A Nanobody Against a DUF5655 Domain

A tyrosine on a strand, with small hydrophobic and charged residues nearby, marks the site considered here on a DUF5655 domain-containing protein from Micrococcales. All structures and outcomes below are predictions from a model, plausible but untested by experiment.

The target sequence is: MSDDVEPWTVERHLAAASAPSAALYERLDAVLRSFGPVRVSVSKTAVTFKGTRRGFAGARPKGDGLVGYLDLMRRLPEDPRIRSAVPYQRNLVVHQFRLLEDADLDDQFVAWLREGYDVGCGAHLQA

The starting nanobody is: EVQLVESGGGLVQAGGSLRLSCVASGITISDFNGAWYRQPPGNERDWVATIEEDSTSYADSVKGRFTVSRDNAKNTLYLQMNSLEPEDTATYYCWDALAEIWGQGTLVTVSS

In silico complex, binder last:
């Protein structure tokens, strides 16, 4: 696809990132795509991940890790990877997250990403 | 760093209208799901409206009266508030999940 303004791309974000952060981003991306179709929208500040109906998560490299957000149909219990939880729509709570190292993207976090993917495919609309 | 600055608040009579603005820096407005919140005096911050790429949504208390929109060229999110009621009195905030802090907000006071 031709660009007539130097738009941000995933490649541009990763080229500016440290190697650990880029690797962690690629792990996150692979996990999300393992759930089903994923589209992305890229801005200067973040990559937004979209399911079949809407965006549900975003991420950007920061330091050796990632920061981002995740839309869920509930408030998560306290966890050091979750920095905030803010009501966002009638049935959604947006959570800001920070992953500092590879181990932070564990089975629990993957399960939360799955819940977010379901929101990206419209699960919140069945309430 | 992402910053969101609200403006356009003030004193208005019931039944009146105001348009609030939220100017973003450090983030491109077309790339975030913008949301408006309000905090009535002595109360918690409540969700008001959200604009996404393809849709808008509103809290029941403002549906039909408030409209959220954005102007990508000005990097600005708007909240058009019509048919204001005293219960709409609050400090209004715009926010996005990629912003790490809340702004100062803009105060709207609706007199009877």
């Amino acid at each position: 696809m031709s660009d007539d303004v130097e738009p941000w791309t995933v490649e541009r974000h990763l080229a500016a990132a440290s190697a650990p952060s880029a690797a962690l981003y690629e792990r996150l991306d692979a996990v999300l795509r393992s759930f089903g179709p994923v589209r992305v929208s890229v801005s200067k500040t973040a990559v937004t991940f979209k399911g079949t109906r809407r965006g549900f998560a975003g991420a950007r490299p920061k330091g050796d890790g990632l920061v981002g957000y995740l839309d869920l149909m509930r408030r998560l219990p306290e966890d050091p990877r979750i920095r905030s939880a803010v009501p966002y729509q009638r049935n959604l709570v947006v959570h800001q997250f920070r992953l500092l190292e590879d181990a932070d993207l564990d089975d629990q976090f993957v399960a939360w990403l799955r819940e977010g993917y379901d929101v990206g495919c419209g699960a919140h609309l069945q309430a | 760093e992402v910053q969101l600055v609200e403006s356009g608040g003030g004193l208005v009579q019931a039944g009146g209208s105001l348009r609030l603005s939220c100017v973003a820096s450090g983030i491109t407005i077309s790339d975030f799901n913008g949301a408006w919140y309000r905090q009535p005096p002595g109360n918690e911050r409540d969700w008001v409206a959200t604009i996404e790429e393809d849709s808008t949504s509103y809290a029941d208390s403002v549906k039909g009266r408030f409209t959220v929109s954005r102007d990508n060229a000005k990097n600005t999110l708007y909240l058009q508030m019509n048919s204001l009621e005293p219960e709409d009195t609050a400090t209004y905030y715009c926010w996005d999940a990629l912003a790490e802090i809340w702004g100062q907000g803009t105060l709207v006071t609706v007199s009877s």

Numbering runs sequentially along each chain and follows no antibody scheme. The tyrosine is the target's Tyr88, initially surrounded by the binder's Asn33, Ala35, Trp47 and Thr50. The binder's CDR3 loop lies across the target's Tyr69, Val86, Val94 and Gln96.

Bearing Glu52→Ala and Glu53→Asp in CDR2 and Leu98→Asn in CDR3, the first candidate is predicted to bind less strongly than the start. Ala52 gives up a salt bridge to the target's Arg54, and Asp53 leaves the target's Lys50 for Arg54 and Gly55. Asn98 keeps leucine's neighbours, so the lost charge pairs are a likely cost.

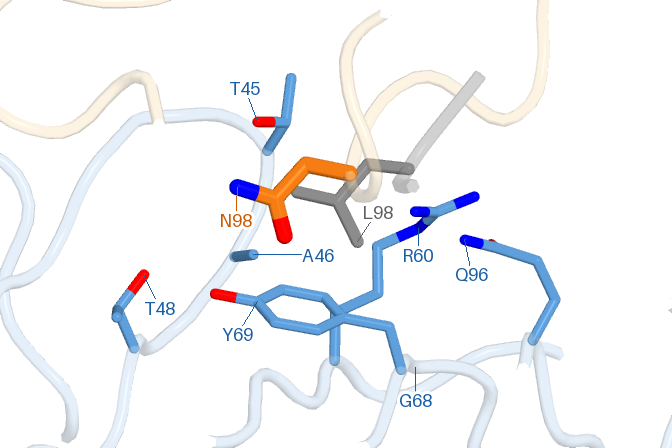
Leu98→Asn near the target's Ala46 and Tyr69, with the old side chain gray, the new one orange and target residues blue. Throughout, dashed lines are the polar contacts of just the one model drawn; a bond that most other predictions lack is treated as absent in the text.

Between the start and a candidate with Asn33→Arg in CDR1 and Ala97→Ile in CDR3, the better predicted binder is the candidate. Arg33 trades contact with the target's Tyr88 for Tyr69 and a salt bridge to Asp71, despite the like charge of Arg54 nearby. Ile97 keeps its backbone hydrogen bond to the target's Gln96 and extends its reach from Tyr69 to Tyr88 and Val94. Either charge pairing or fuller hydrophobic packing could account for the gain, and both changes are carried forward.

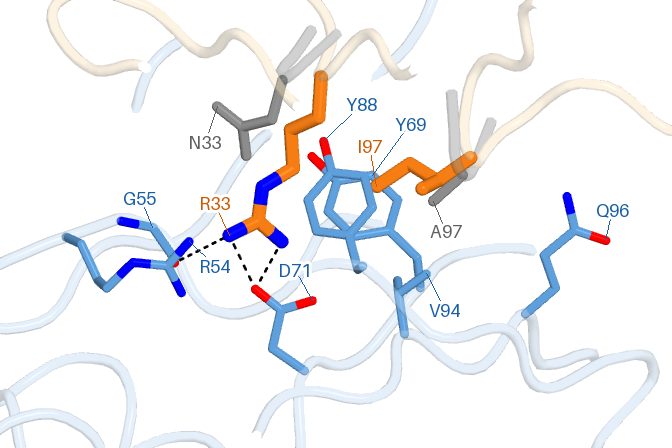
Asn33→Arg and Ala97→Ile among the target's Tyr69, Asp71, Tyr88 and Val94.

Next come Phe32→Asp in CDR1 and Glu53→Asp, probably a looser combination than the best design so far. Phe32 has no steady partner, and Asp32 only grazes the target's Ser43. The shorter Asp53 still pairs with the target's Lys50 but loses a hydrogen bond to Ser41, perhaps for lack of reach.

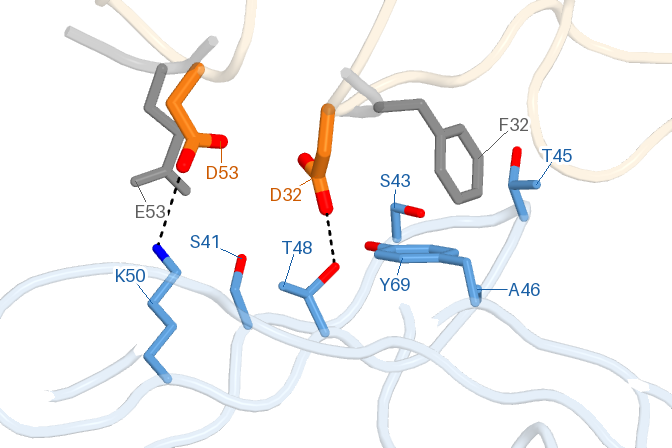
Glu53→Asp and Phe32→Asp near the target's Ser41, Ser43 and Lys50.

With Phe32→Asp, Leu98→Ala and Ala99→Gly, the binder is expected to hold less strongly. Ala98 loses the target's Tyr69, Gly99 loses a backbone hydrogen bond to the target's Gln96, and Asp32 adds only glancing contact. Trimming CDR3 may loosen its fit, since Ile97 also leaves the target's Tyr88.

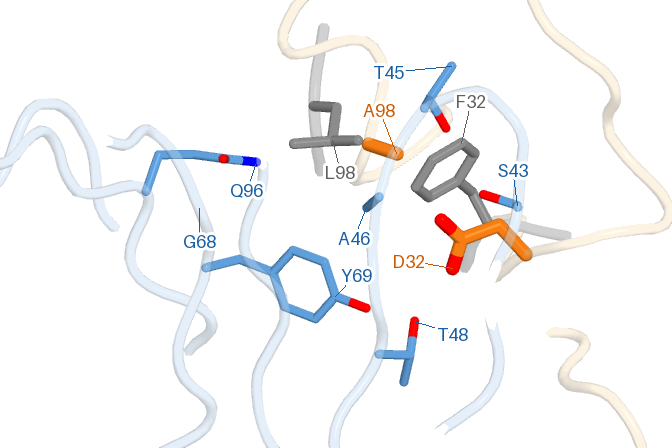
Leu98→Ala and Phe32→Asp near the target's Thr45, Thr48 and Tyr69.

Of the best design so far and a candidate with Thr28→Ser and Arg33→Tyr, the model prefers the former. Position 28 has no steady contact either way. Tyr33 rests against the target's Tyr88 but cannot replace the salt bridge to Asp71, the likelier source of the loss.

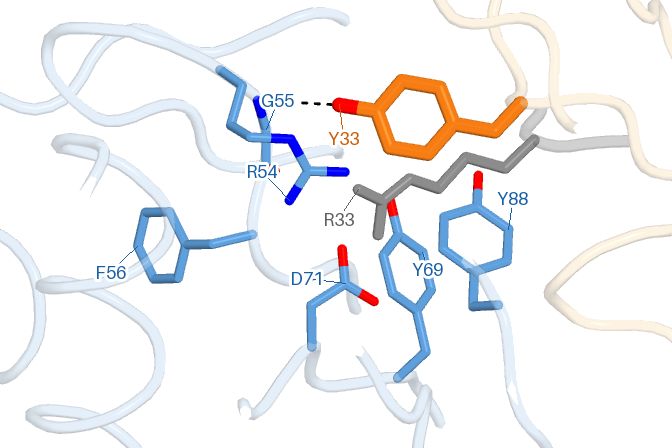
Arg33→Tyr near the target's Asp71 and Tyr88.

The combination of Gly26→Glu in CDR1, Ser55→Lys in CDR2 and Glu100→Asp in CDR3 is probably tighter than the best design so far. Glu26 brushes the target's Lys44, Lys55 finds no steady partner, and Asp100 exchanges a salt bridge to the target's Lys62 for contact with Gln96. Hydrogen bonds form from Ser57 to the target's Gln89 and from the Leu98 backbone to its Arg60, while those from Trp47 and Thr50 to its Tyr88 backbone disappear. No single change clearly explains the gain, and all three are kept.

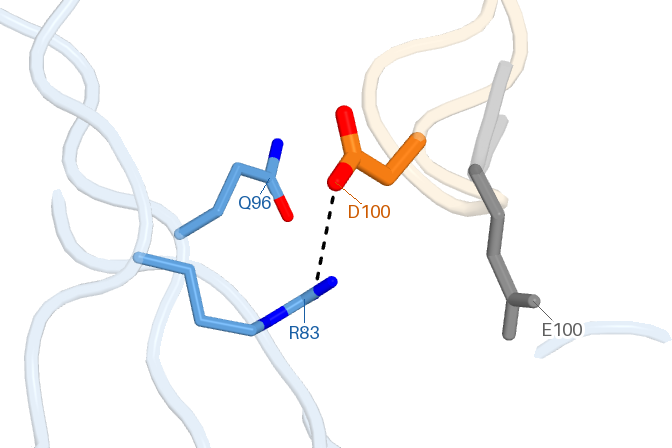
Glu100→Asp beside the target's Arg83 and Gln96, with the old binder laid onto the new pose.

Bearing Phe32→Asp and Ala99→Gly, the binder has weaker predicted affinity. Asp32 gains a hydrogen bond to the target's Thr48, but the binder shifts position, losing its hydrogen bonds from Ser57 and Leu98 and the contact of Ile97 with the target's Tyr88. Glycine's flexibility may contribute.

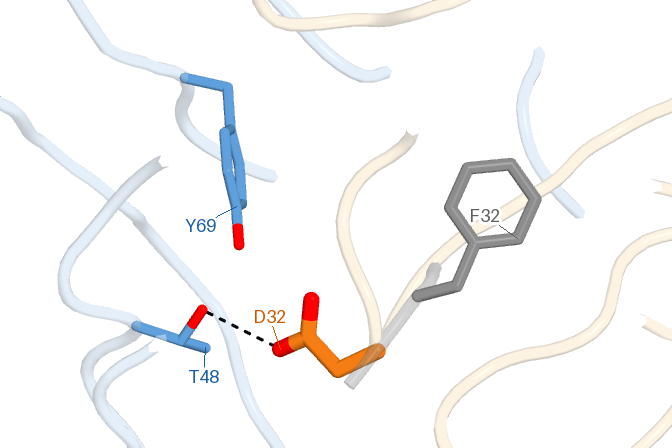
Phe32→Asp beside the target's Thr48 and Tyr69.

Between the best design so far and an Ile97→Val, Leu98→Asn candidate, prediction favors the existing design. Val97 keeps isoleucine's partners with a smaller side chain. Asn98 hydrogen bonds to the target's Tyr69 but loses the backbone bond to Arg60. Less hydrophobic surface against the target's tyrosines is a plausible cause.

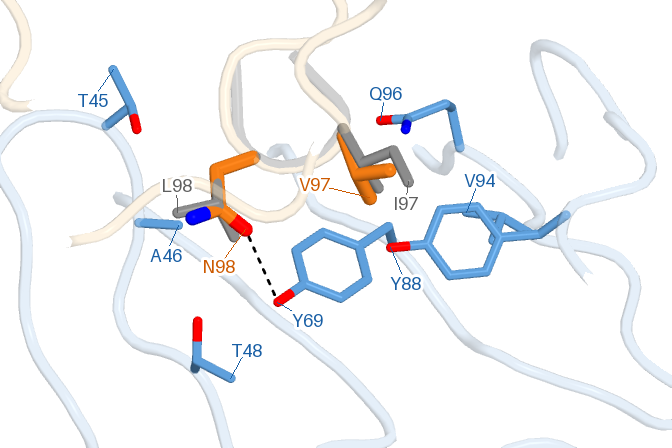
Leu98→Asn and Ile97→Val against the target's Tyr69 and Tyr88.

Ser57→Tyr in CDR2, together with Leu98→Thr, probably loosens binding. Tyr57 leans on the target's Gln89 without serine's hydrogen bond. Thr98 retains the target's Tyr69 but loses Thr45 and the backbone bond to Arg60, so either change could be responsible.

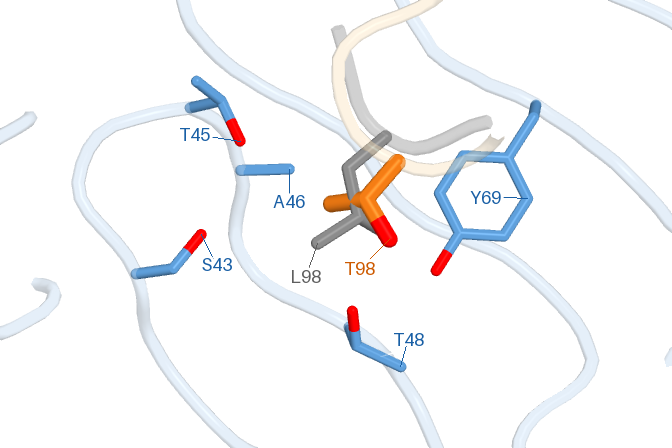
Leu98→Thr near the target's Thr45 and Tyr69.

Carrying Ile27→Phe in CDR1 and Ile97→Ser, the binder is predicted to bind less well. Position 27 only skims the target's Thr45 in either form. Ser97 preserves the backbone bond to the target's Gln96 but no longer lies against Tyr69 and Tyr88, suggesting that this spot rewards hydrophobic bulk.

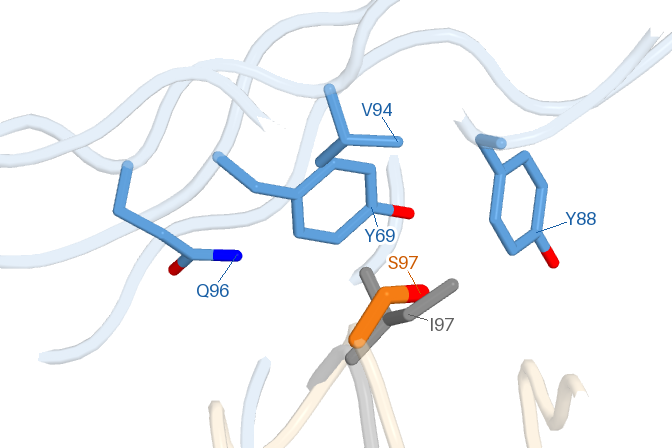
Ile97→Ser among the target's Tyr69, Tyr88, Val94 and Gln96.

Of the best design so far and a Leu98→Trp, Ala99→Leu candidate, the former is the better predicted binder by a wide margin. Trp98 adds the target's Ala46 and Gly58 to its neighbours but loses the backbone bond to Arg60, and Leu99 finds no steady partner. Trp95 and Ile97 lose the target's Gln96 and Tyr88, respectively, as though the extra bulk unseats the loop.

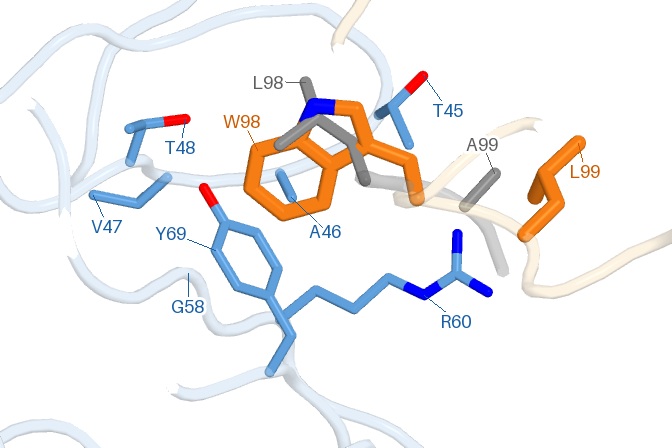
Leu98→Trp and Ala99→Leu near the target's Thr45, Gly58, Arg60 and Tyr69.

The pair Glu26→Leu and Glu52→Met is probably far looser than the best design so far. Position 26 stays at the fringe. Met52 touches the target's Arg54 and Gly55 but loses glutamate's salt bridge to Arg54 and hydrogen bond to Tyr88. As with alanine earlier, the missing carboxylate is a likely cost.

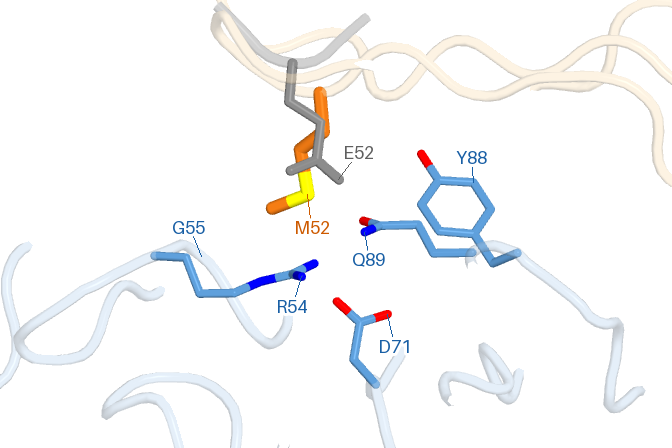
Glu52→Met beside the target's Arg54, Gly55 and Tyr88.

With Asp31→Trp in CDR1 and Ala99→Asp, predicted binding weakens. Asp99 gains a salt bridge to the target's Arg60, but Trp31 loses aspartate's light contact with the target's Val42 and Ser43, and Ser57 loses its hydrogen bond. A new charge pair need not improve the whole interface.

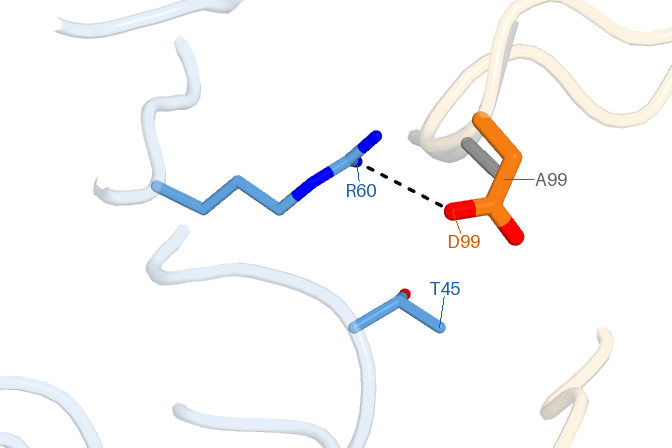
Ala99→Asp beside the target's Thr45 and Arg60.

Between the best design so far and an Arg33→Thr, Glu53→Arg candidate, the model strongly favors the existing design. Thr33 gives up the target's Asp71 and Tyr69 and hardly reaches Tyr88. Arg53 hydrogen bonds to the target's Ser41 but puts a positive charge where an acid paired with Lys50. Losing charge complementarity at both positions may explain the large drop.

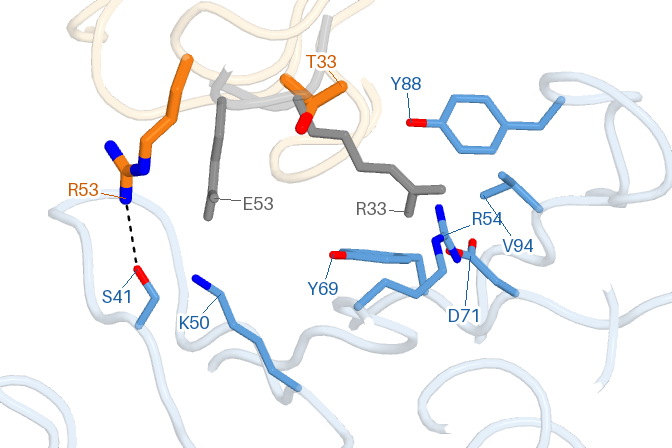
Arg33→Thr and Glu53→Arg near the target's Ser41, Lys50, Asp71 and Tyr88.

Glu26→Asp with Arg33→Tyr is probably a looser pairing. Asp26 loses a faint contact with the target's Lys44. Tyr33 only brushes the target's Tyr69, forfeiting arginine's bonds to Asp71 and Tyr88, which again suggests that a ring is a poor substitute here.

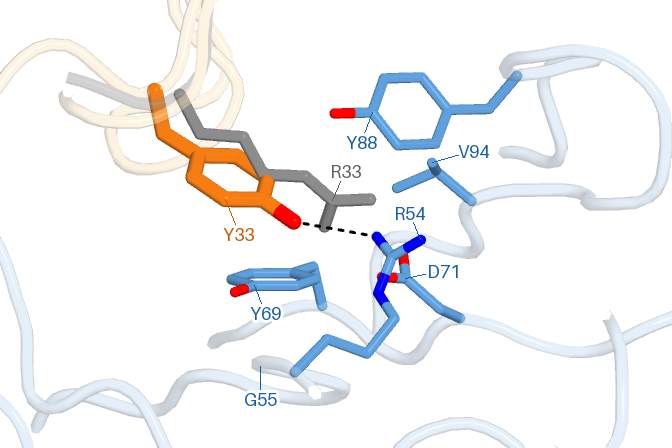
Arg33→Tyr among the target's Tyr69, Asp71 and Tyr88.

Bearing Glu26→Asp and Ser57→Ile, the binder is expected to bind less strongly. Asp26 again falls short of the target's Lys44. Ile57 touches the target's Gln89 but cannot hydrogen bond through its side chain, and a new bond from Glu52 to that glutamine apparently does not compensate.

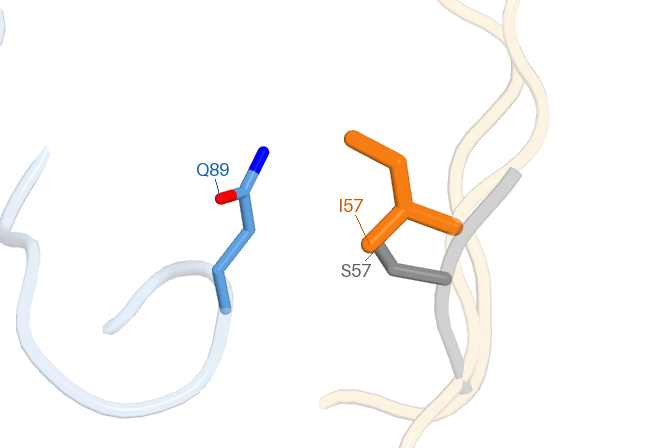
Ser57→Ile beside the target's Gln89.

Of the best design so far and a candidate with Ile27→Arg and, in CDR2, Thr50→Asn, the better predicted binder is the candidate. Arg27 swaps a glancing contact with the target's Thr45 for one with Asp4. Asn50 keeps threonine's contact with the target's Tyr88 and adds hydrogen bonds to Tyr88 and Gln89. Its amide seems the likelier contributor, though it is not tested alone, and both changes are carried forward.

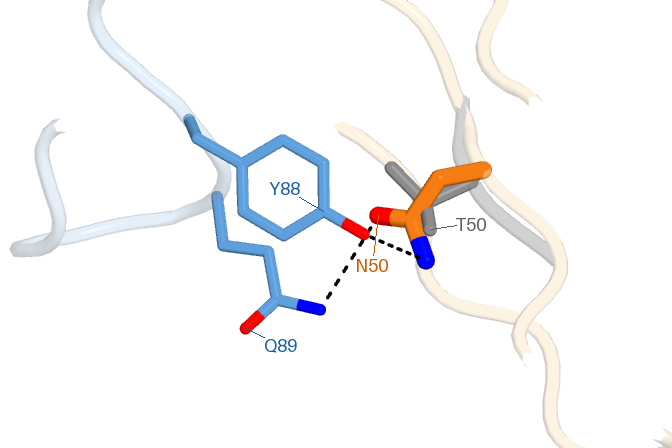
Thr50→Asn beside the target's Tyr88 and Gln89.

Ile29→Leu in CDR1, with Phe32→Asp and Leu98→Ala, is probably indistinguishable from the best design so far. Leu29 has no steady partner, and Asp32 grazes the target's Thr48 and Tyr69. Ala98 loses the target's Tyr69 but keeps Thr45 and the backbone bond to Arg60, while Arg33 moves from the target's Tyr88 to Tyr69, perhaps compensating. These changes are not adopted.

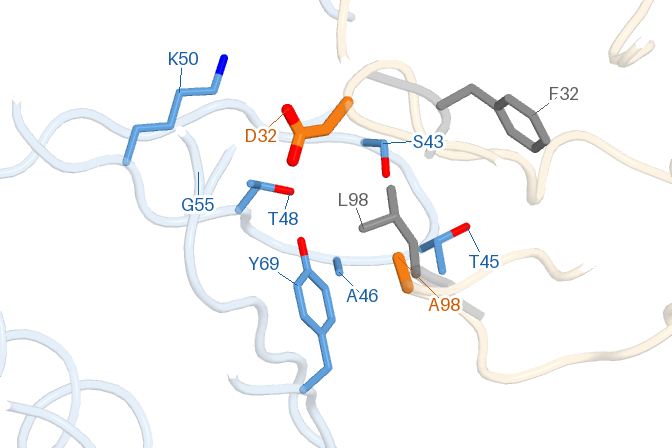
Leu98→Ala and Phe32→Asp near the target's Thr45, Thr48 and Tyr69.

The best design overall combines Gly26→Glu, Ile27→Arg, Asn33→Arg, Thr50→Asn, Ser55→Lys, Ala97→Ile and Glu100→Asp. Its interface is confidently modelled, and it is predicted to bind far better than the start.

Its sequence is: EVQLVESGGGLVQAGGSLRLSCVASERTISDFRGAWYRQPPGNERDWVANIEEDKTSYADSVKGRFTVSRDNAKNTLYLQMNSLEPEDTATYYCWDILADIWGQGTLVTVSS

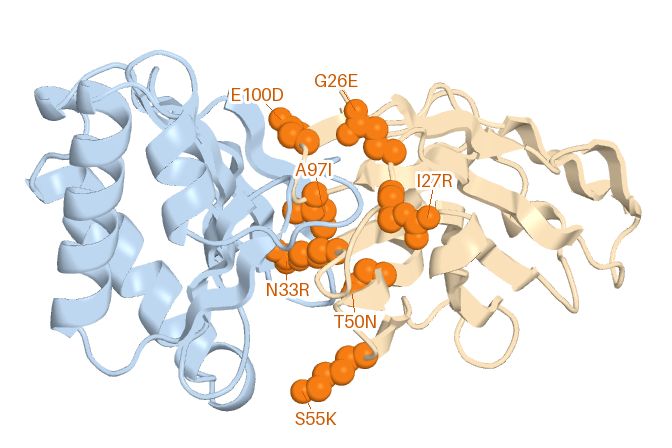
The final complex, with the target pale blue, the binder pale orange and side chains that differ from the start as orange spheres.

The predictions favor a hydrophobic centre on the target's strands. Ile97 lies against the target's Tyr69 and Tyr88, Trp95 covers its Val86, Val94 and Gln96, and the framework's Tyr37 and Trp102 also meet its Val86. Leucine suits binder position 98, although alanine is tolerated in one combination. Small polar side chains, Asn50 and Ser57, supply hydrogen bonds to the target's Gln89, with Asn50 also bonding to its Tyr88.

Around this centre, the predictions favor matched charges: Arg33 for the target's Asp71, Glu52 for its Arg54 and Glu53 for its Lys50. In the final model, Glu26 and Asp100 also pair with the target's Lys44 and Arg83. Because the changes come in groups, individual credit remains an inference. On that basis, the model argues against removing or reversing the charges at binder positions 33, 52 and 53, shrinking 97, placing large hydrophobic residues at 57, putting glycine at 99, or enlarging 98 and 99 together.